# Fitting a nanobody to the strands and loops of a UPF0235 protein

A surface that mixes hydrophobic side chains, exposed backbone and lysines makes competing demands on a binder, which has to cover the greasy patches without stranding the polar groups beside them. Such a site occurs on UPF0235 protein CEE42_14275 from Candidatus Lokiarchaeota, targeted here with a nanobody. All structures were computed, and every outcome reflects a predicted interface score rather than a measured affinity.

Target sequence, possibly one domain of the protein: MDFIKIKSNNLYLLGIRVKTNSKKREILRCSETDYNLTILLRSKPIQNKANRELLNLIKKKLKVSSDQVQIIAGLKKADKILQVSFSENIVESDIINRIFN

Starting nanobody: QVQLQESGGGLVQAGGSLRLSCAASGNTISNYVVGWYRQAPGKEREFVAGIFESFTFYADSVKGRFTISRDNAKNTVYLQMNSLKPEDTAVYYCAAQLPYSDYDYWGQGTQVTVSS

Backbone model:
Amino acid sequence: MDFIKIKSNNLYLLGIRVKTNSKKREILRCSETDYNLTILLRSKPIQNKANRELLNLIKKKLKVSSDQVQIIAGLKKADKILQVSFSENIVESDIINRIFN
Amino acid sequence: QVQLQESGGGLVQAGGSLRLSCAASGNTISNYVVGWYRQAPGKEREFVAGIFESFTFYADSVKGRFTISRDNAKNTVYLQMNSLKPEDTAVYYCAAQLPYSDYDYWGQGTQVTVSS
Repeated sequence: MDFIKIKSNNLYLLGIRVKTNSKKREILRCSETDYNLTILLRSKPIQNKANRELLNLIKKKLKVSSDQVQIIAGLKKADKILQVSFSENIVESDIINRIFN
Repeated sequence: QVQLQESGGGLVQAGGSLRLSCAASGNTISNYVVGWYRQAPGKEREFVAGIFESFTFYADSVKGRFTISRDNAKNTVYLQMNSLKPEDTAVYYCAAQLPYSDYDYWGQGTQVTVSS
């Protein structure tokens, strides 16, 4: 999946596009041509609210703690790069399964 | 700590193509999240495309027509613009941001004009 990049052992980057003011929170299914993961959030485009909703969603999906997920780029932008560290051996297919299932 | 110089703008007929360049100096461009933004007269600046490592991002209005790329040897980021439309007319800006920073370094902009 083009939205996931391994940085080092158990350290991954995720490319995410956020769309705020959505009617419901949803992770959109990727097509072969998607370069990022599109996530619909209910939050208004108020700086910290959308970021908190995004981080909580990713934390729950990937089953990690808050200090294992952070936005490293795009804090004030719709297109964000997240860094996720895992305390266990995780491969890309595990990440995909957690995000979509 | 990085200086950006855009080039490649100009006048082009609808359906045509242009390639914009964002040449960086003072630091290595691959360390930055680099984006193209545009602003038409009387409108707010809007995001066009961005690149960091292997990630690329596109505004919905340009997806499939524009391609962002990076040449590390030339320390330059490109925006290939195909199938241009009059509504693509704007001043195009290159901006760069270090990870974990919310400060952007901006170029001065280059005019793109698409005639019908």

Numbering is sequential along each chain and follows no antibody scheme. In the starting model, the binder's CDR2 lay across strands bearing target K5, L13 and I81, while its CDR3 met the stretch from target Q70 to K77. Every replacement was made in the binder, and each trial was compared with the reference, meaning the best design up to that point.

## CDR2 against the strands and the Y35 loop

Trial 1 made Y58K. The tyrosine had rested on target Y35, with its backbone hydrogen-bonded to target R17. The modelled interaction was essentially unchanged, so the starting design remained the reference. Lysine still touched Y35, although the bond to R17 was gone, suggesting that this contact did not need a ring.

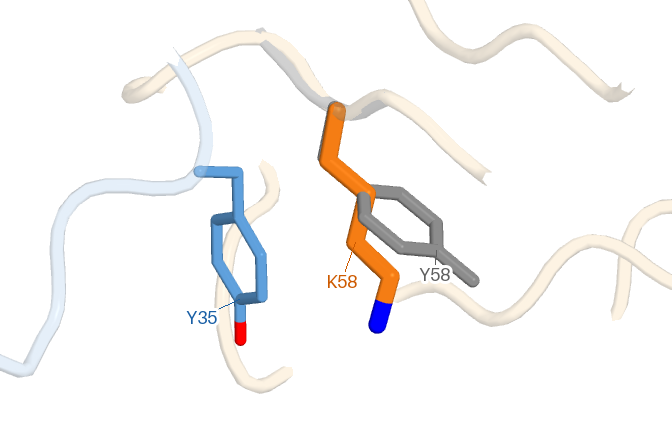
Y58K beside target Y35, with the old side chain in gray, the new one in orange and target residues in blue. Only one of the repeated predictions is pictured each time, with dashes for its possible hydrogen bonds; a bond that most other predictions lack is treated as absent in the text.

Trial 2 introduced F55W where phenylalanine had nestled among target F3, K5, L13, L14, G15 and I81. The modelled interaction got weaker, and no reliable pose emerged. The larger indole may have been too bulky for this spot.

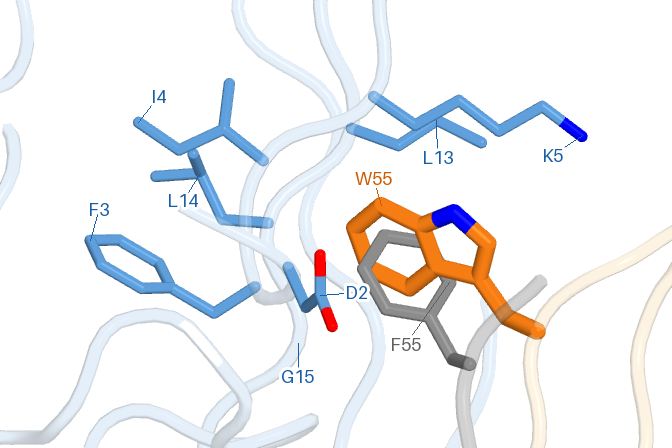
F55W near target F3, K5, L13, L14 and G15.

Trial 3 combined F55Y+Y58E, changing both the phenylalanine on that patch and the tyrosine against target Y35. The pair was superior by the score and became the reference. The binder shifted: Y55 lay against target I6, K7 and L13 and hydrogen-bonded to the K7 backbone, while E58 only grazed Y35. Binder F57 gained contact with target K5, and binder D60 lost its salt bridge to target R17. The new hydrogen bond may have helped, but neither replacement could be credited alone.

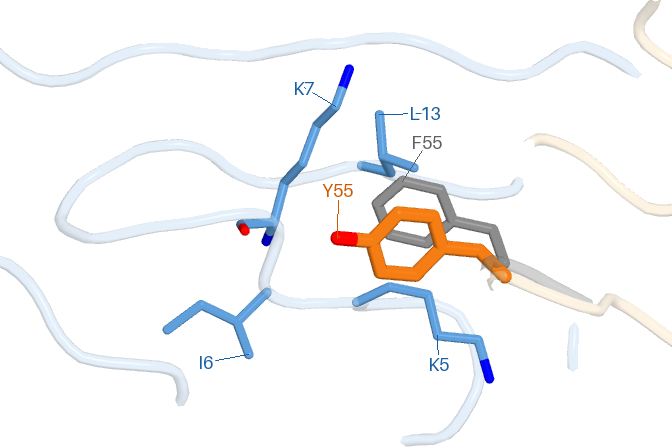
F55Y among target K5, I6, K7 and L13.

Trial 4 tried Y55E, removing the ring that touched target I6, K7 and L13. This was predicted to impair binding severely, and the pose became uncertain. Glutamate might seem suited to the nearby lysines, but its charge probably could not make up for the lost ring surface.

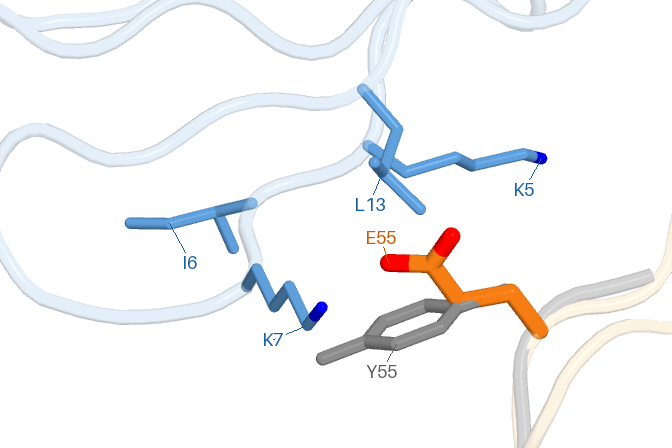
Y55E overlaid on the reference pose, near target K5, I6, K7 and L13.

## CDR3 and CDR2 on either side of the site

Trial 5 placed Y100W in CDR3. The tyrosine had touched target Q70 and I72, hydrogen-bonding to Q70 and pairing backbone to backbone with I72. The variant was inferior by the score. Tryptophan kept the backbone pairing and also reached target I71, but lost the bond to Q70. Extra hydrophobic surface apparently brought little benefit here.

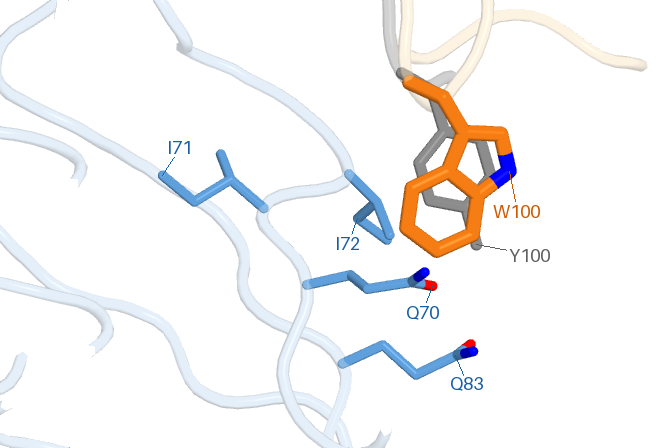
Y100W beside target Q70, I71, I72 and Q83.

Trial 6 made E58K, reversing the charge of a residue that had scarcely met target Y35. The modelled interaction got stronger, and this design became the reference. K58 settled against Y35 and its backbone hydrogen-bonded to target N36, while binder K63 gained packing and a hydrogen bond at target T33. Lysine's long chain may have fitted the ring better, and its charge may have suited a loop carrying target D34. Since it had merely matched tyrosine in trial 1, the gain might partly reflect the removal of glutamate.

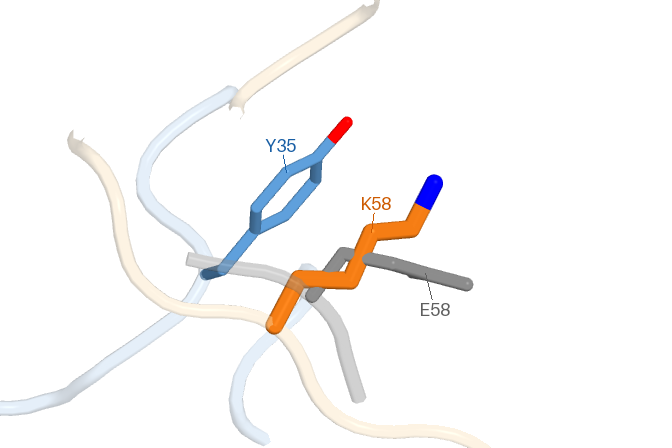
E58K next to target Y35.

Trial 7 joined D102Y+D104R. Binder D102 had lain against target L75 and K76, and D104 had formed a salt bridge with target K77. The modelled interaction got much weaker, with no dependable pose. Removing two acids and adding a positive charge beside two lysines was probably unfavorable, though the two effects could not be separated.

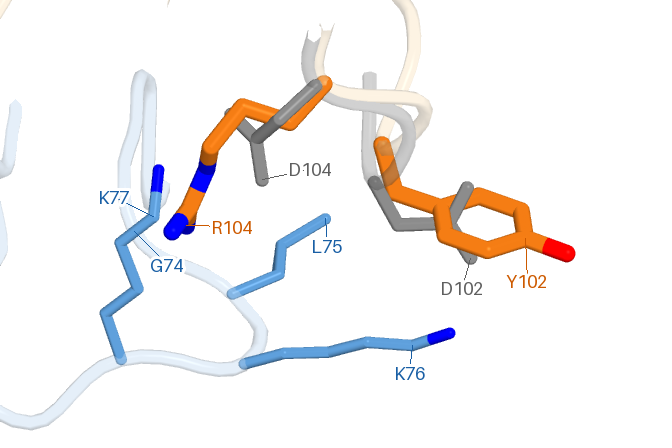
D102Y+D104R overlaid on the reference pose, near target G74, L75, K76 and K77.

Trial 8 tested F57R, where the ring had covered target K5, L13, G15 and I81. It proved far inferior by the score. Arginine hydrogen-bonded to target N36 but kept only I81 among the old partners, and the backbone bonds from binder T56 to target K5 and from binder K58 to N36 disappeared. New polar contacts, including some from binder Y55, apparently could not replace a ring on this hydrophobic patch.

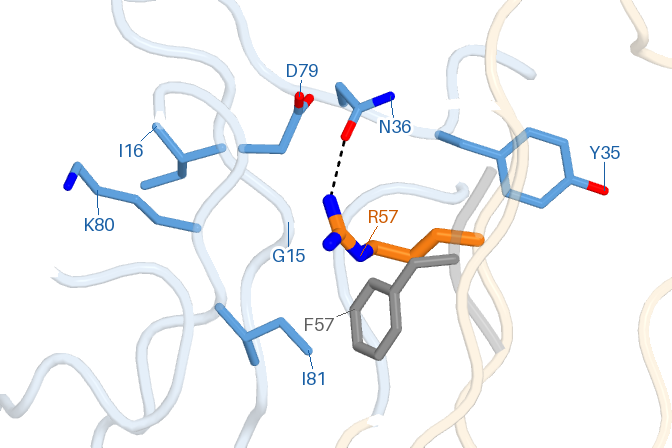
F57R near target G15, Y35, N36, D79 and I81.

Trial 9 repeated Y100W, now with K58 present; the tyrosine still met target Q70 and I72 as before. This time the replacement was predicted to impair binding greatly, and no trustworthy pose was found. The direction matched trial 5, but the contacts did not explain the larger penalty.

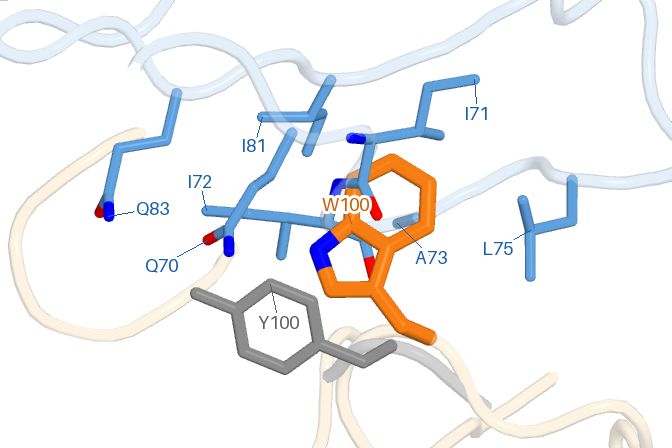
Y100W overlaid on the reference pose, near target Q70, I71, I72 and Q83.

## The aromatic residues of CDR2

Trial 10 paired F52I+F57V. Binder F52 had contacted target L13 and I72, while F57 lay over target K5, L13, G15 and I81. The modelled interaction got far weaker and the binder could not be placed with confidence. Both new residues were hydrophobic, so the likely problem was size or shape, at either position or both.

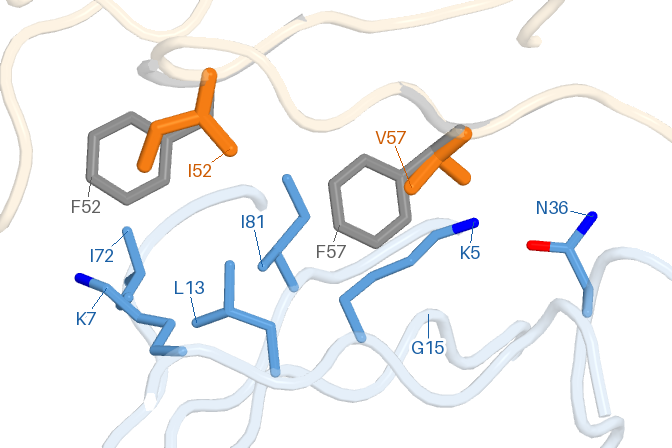
F52I+F57V overlaid on the reference pose, near target K5, L13, G15, I72 and I81.

Trial 11 made Y55V. In this reference, the tyrosine touched target K5, K7 and L13 and hydrogen-bonded to the backbone of target I6. By the score, valine was much inferior. It retained K5 and L13 but lost K7 and the hydrogen bond, and binder T56 lost its backbone bond to K5. A short side chain probably could not span this stretch of strand.

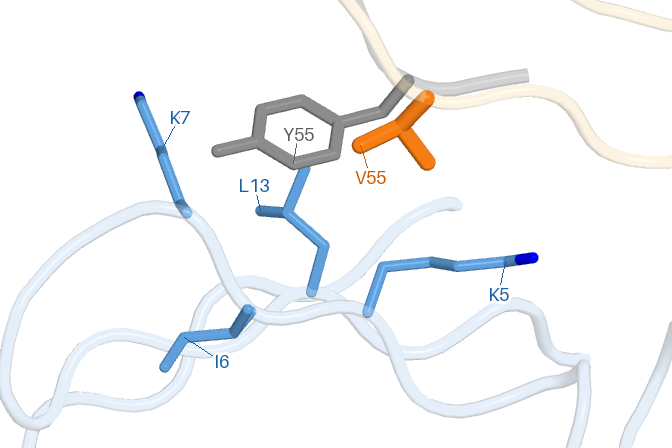
Y55V among target K5, I6, K7 and L13.

Trial 12 combined Y55F+D102N, removing the hydroxyl from the tyrosine bonded to target I6 and the charge from the aspartate beside target L75 and K76. Together they were predicted to impair binding sharply. F55 kept only target K5 and L13, N102 just brushed L75, and binder T56 again lost its bond to K5. Either small chemical change, or both, could have been responsible.

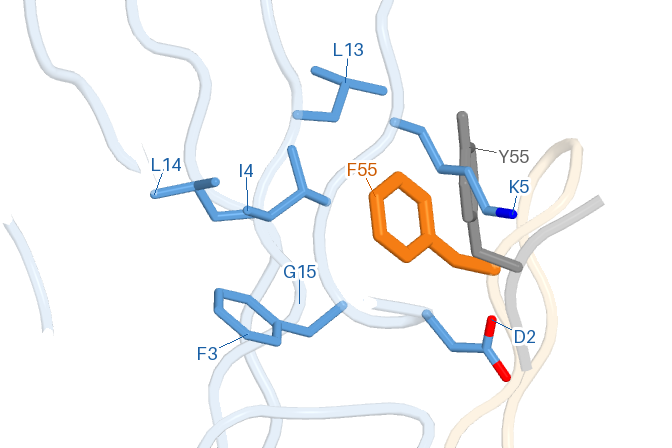
Y55F near target F3, K5, L13, L14 and G15.

## CDR3 along the Q70 to K77 stretch

Trial 13 introduced D102F alone, at the aspartate lying against target L75 and K76. The modelled interaction got much weaker and yielded no credible pose. Every variant lacking this aspartate had fared badly, which suggested that a small acid suited the lysine-bearing loop, even though the reference showed no salt bridge to K76.

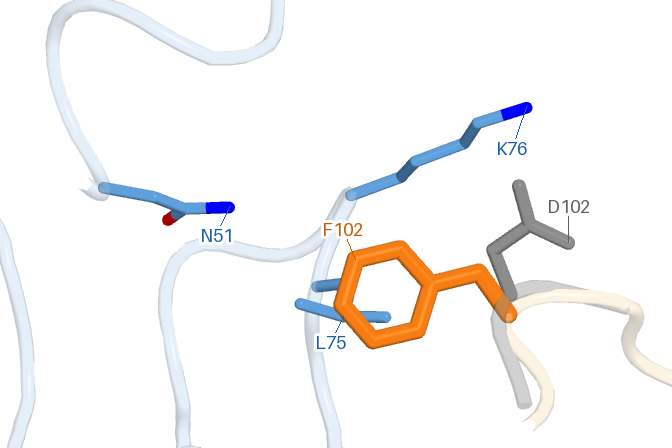
D102F overlaid on the reference pose, near target N51, L75 and K76.

Trial 14 tried Y100I, replacing the tyrosine that touched target Q70 and I72 and hydrogen-bonded to Q70. The design was inferior by the score. Isoleucine preserved both packing contacts and the backbone pairing with I72, but had no polar tip, which may have mattered beside the glutamine.

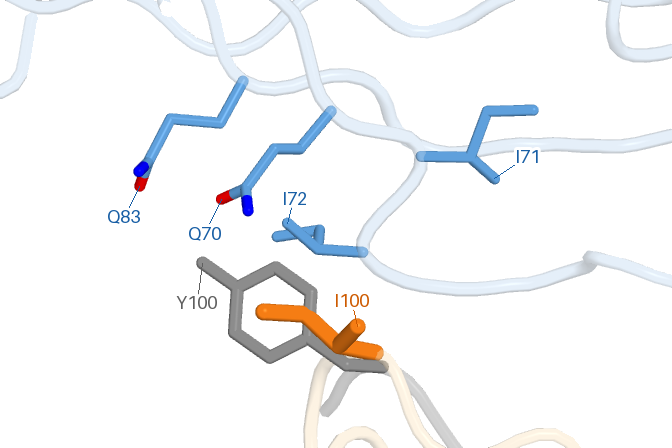
Y100I beside target Q70, I71, I72 and Q83.

Trial 15 made Y100R at the same tyrosine against target Q70 and I72. It was predicted to improve binding and became the reference. Arginine kept the packing and backbone pairing with I72, yet lost Q70 altogether, so the bond to Q70 was evidently dispensable. The contacts did not explain the gain. One possibility was that the long chain covered I72 while the charged end stayed in water.

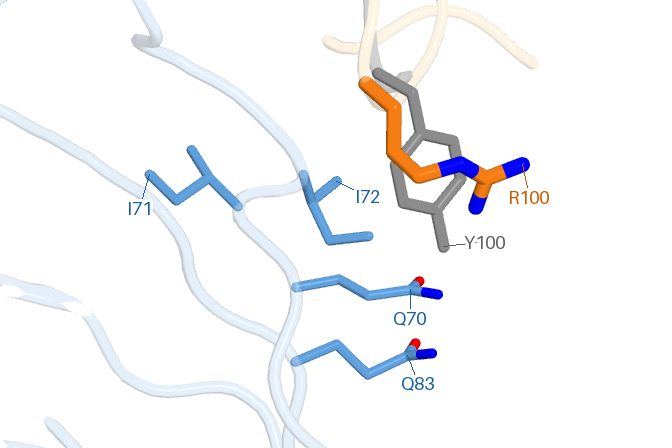
Y100R beside target Q70, I71, I72 and Q83.

Trial 16 introduced L98R, where leucine had only skimmed target I72. The score stayed about level and the reference was kept. Arginine made the same marginal contact, as expected for a position contributing little to the interface.

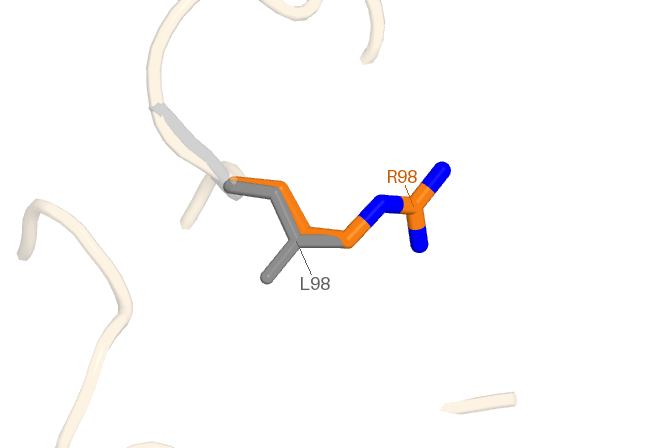
L98R, with no target residue close enough to be drawn.

Trial 17 tested Q97E+L98R. Binder Q97 had rested on target A73 and hydrogen-bonded to the backbones of target I72 and G74, while L98 hardly reached I72. Predicted binding was much the same, and neither replacement was carried forward. E97 gained a salt bridge with target K77 but lost the bond to I72, and R98 remained peripheral. The gain and loss may have cancelled.

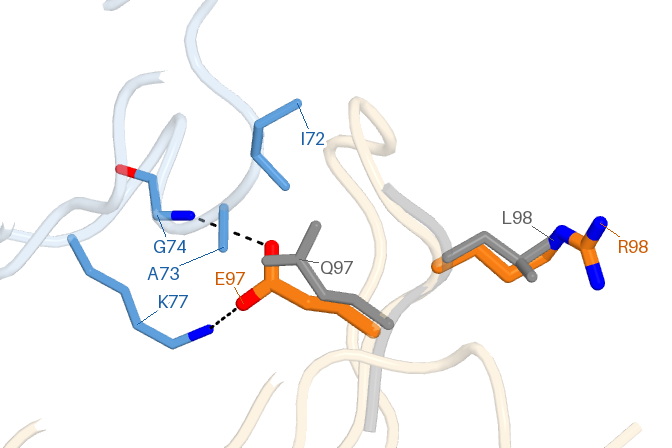
Q97E+L98R near target I72, A73, G74 and K77.

## Around target I72 and Y35

Trial 18 combined F52R+K58R. The phenylalanine had bridged target L13 and I72, and the lysine had lain on target Y35 with its backbone bonded to N36. The modelled interaction got far weaker, leaving no convincing pose. A charge between two hydrophobic side chains seemed the likelier problem, but neither replacement was tested alone.

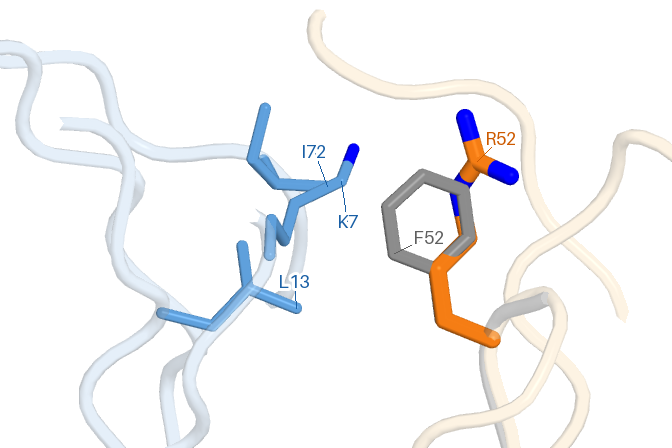
F52R overlaid on the reference pose, near target K7, L13 and I72.

Trial 19 made R100L, where arginine had packed against target I72 and paired with its backbone. Leucine was predicted to impair binding considerably. It kept both contacts and added target Q70, while binder Q97 lost its hydrogen bond to the I72 backbone. As with tryptophan and isoleucine, the outcome suggested that this position preferred a polar end to more hydrophobic surface.

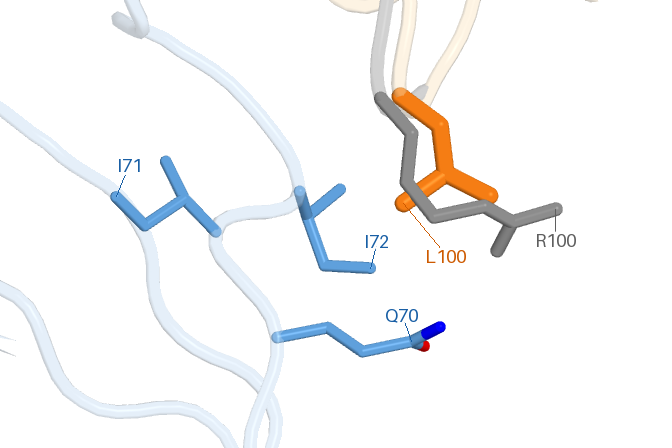
R100L beside target Q70, I71 and I72.

## The assembled interface

The best design came from trial 15 and differed from the start by F55Y+Y58K+Y100R. It was far superior to the starting nanobody by the score, and its interface was predicted with confidence.

Final nanobody: QVQLQESGGGLVQAGGSLRLSCAASGNTISNYVVGWYRQAPGKEREFVAGIFESYTFKADSVKGRFTISRDNAKNTVYLQMNSLKPEDTAVYYCAAQLPRSDYDYWGQGTQVTVSS

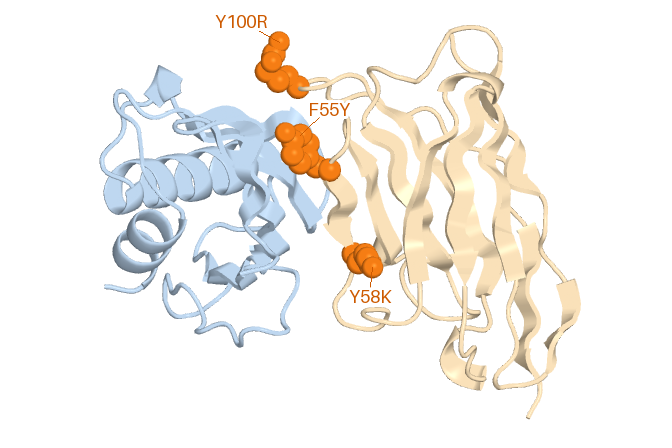
The final complex, with the target in pale blue, the binder in pale orange and side chains that differ from the start as orange spheres.

## What this target wants from a binder

The predictions favored aromatic cover over the target's strands. Binder F57 lay on target K5, L13, G15 and I81, and binder F52 bridged L13 and I72, although F52 was only ever changed alongside another residue. At binder position 55 they favored tyrosine, against target K5, K7 and L13. Its backbone-directed hydrogen bond was absent from the final model, so the hydroxyl's role remained uncertain.

Around this center, the predictions favored long basic side chains at two binder positions: K58 against target Y35, and R100 against target I72, where backbone pairing also anchored CDR3. They favored keeping binder D102 beside target K76 and, on less direct evidence, D104 in its salt bridge with target K77. Binder E53 paired with target K7 but was never varied, and positions 97 and 98 tolerated the replacements tried.

The predictions argued against tryptophan, valine or glutamate at binder position 55, arginine at 57, tryptophan or branched hydrophobic residues at 100, and loss of the acids facing the target's K76 and K77 loop.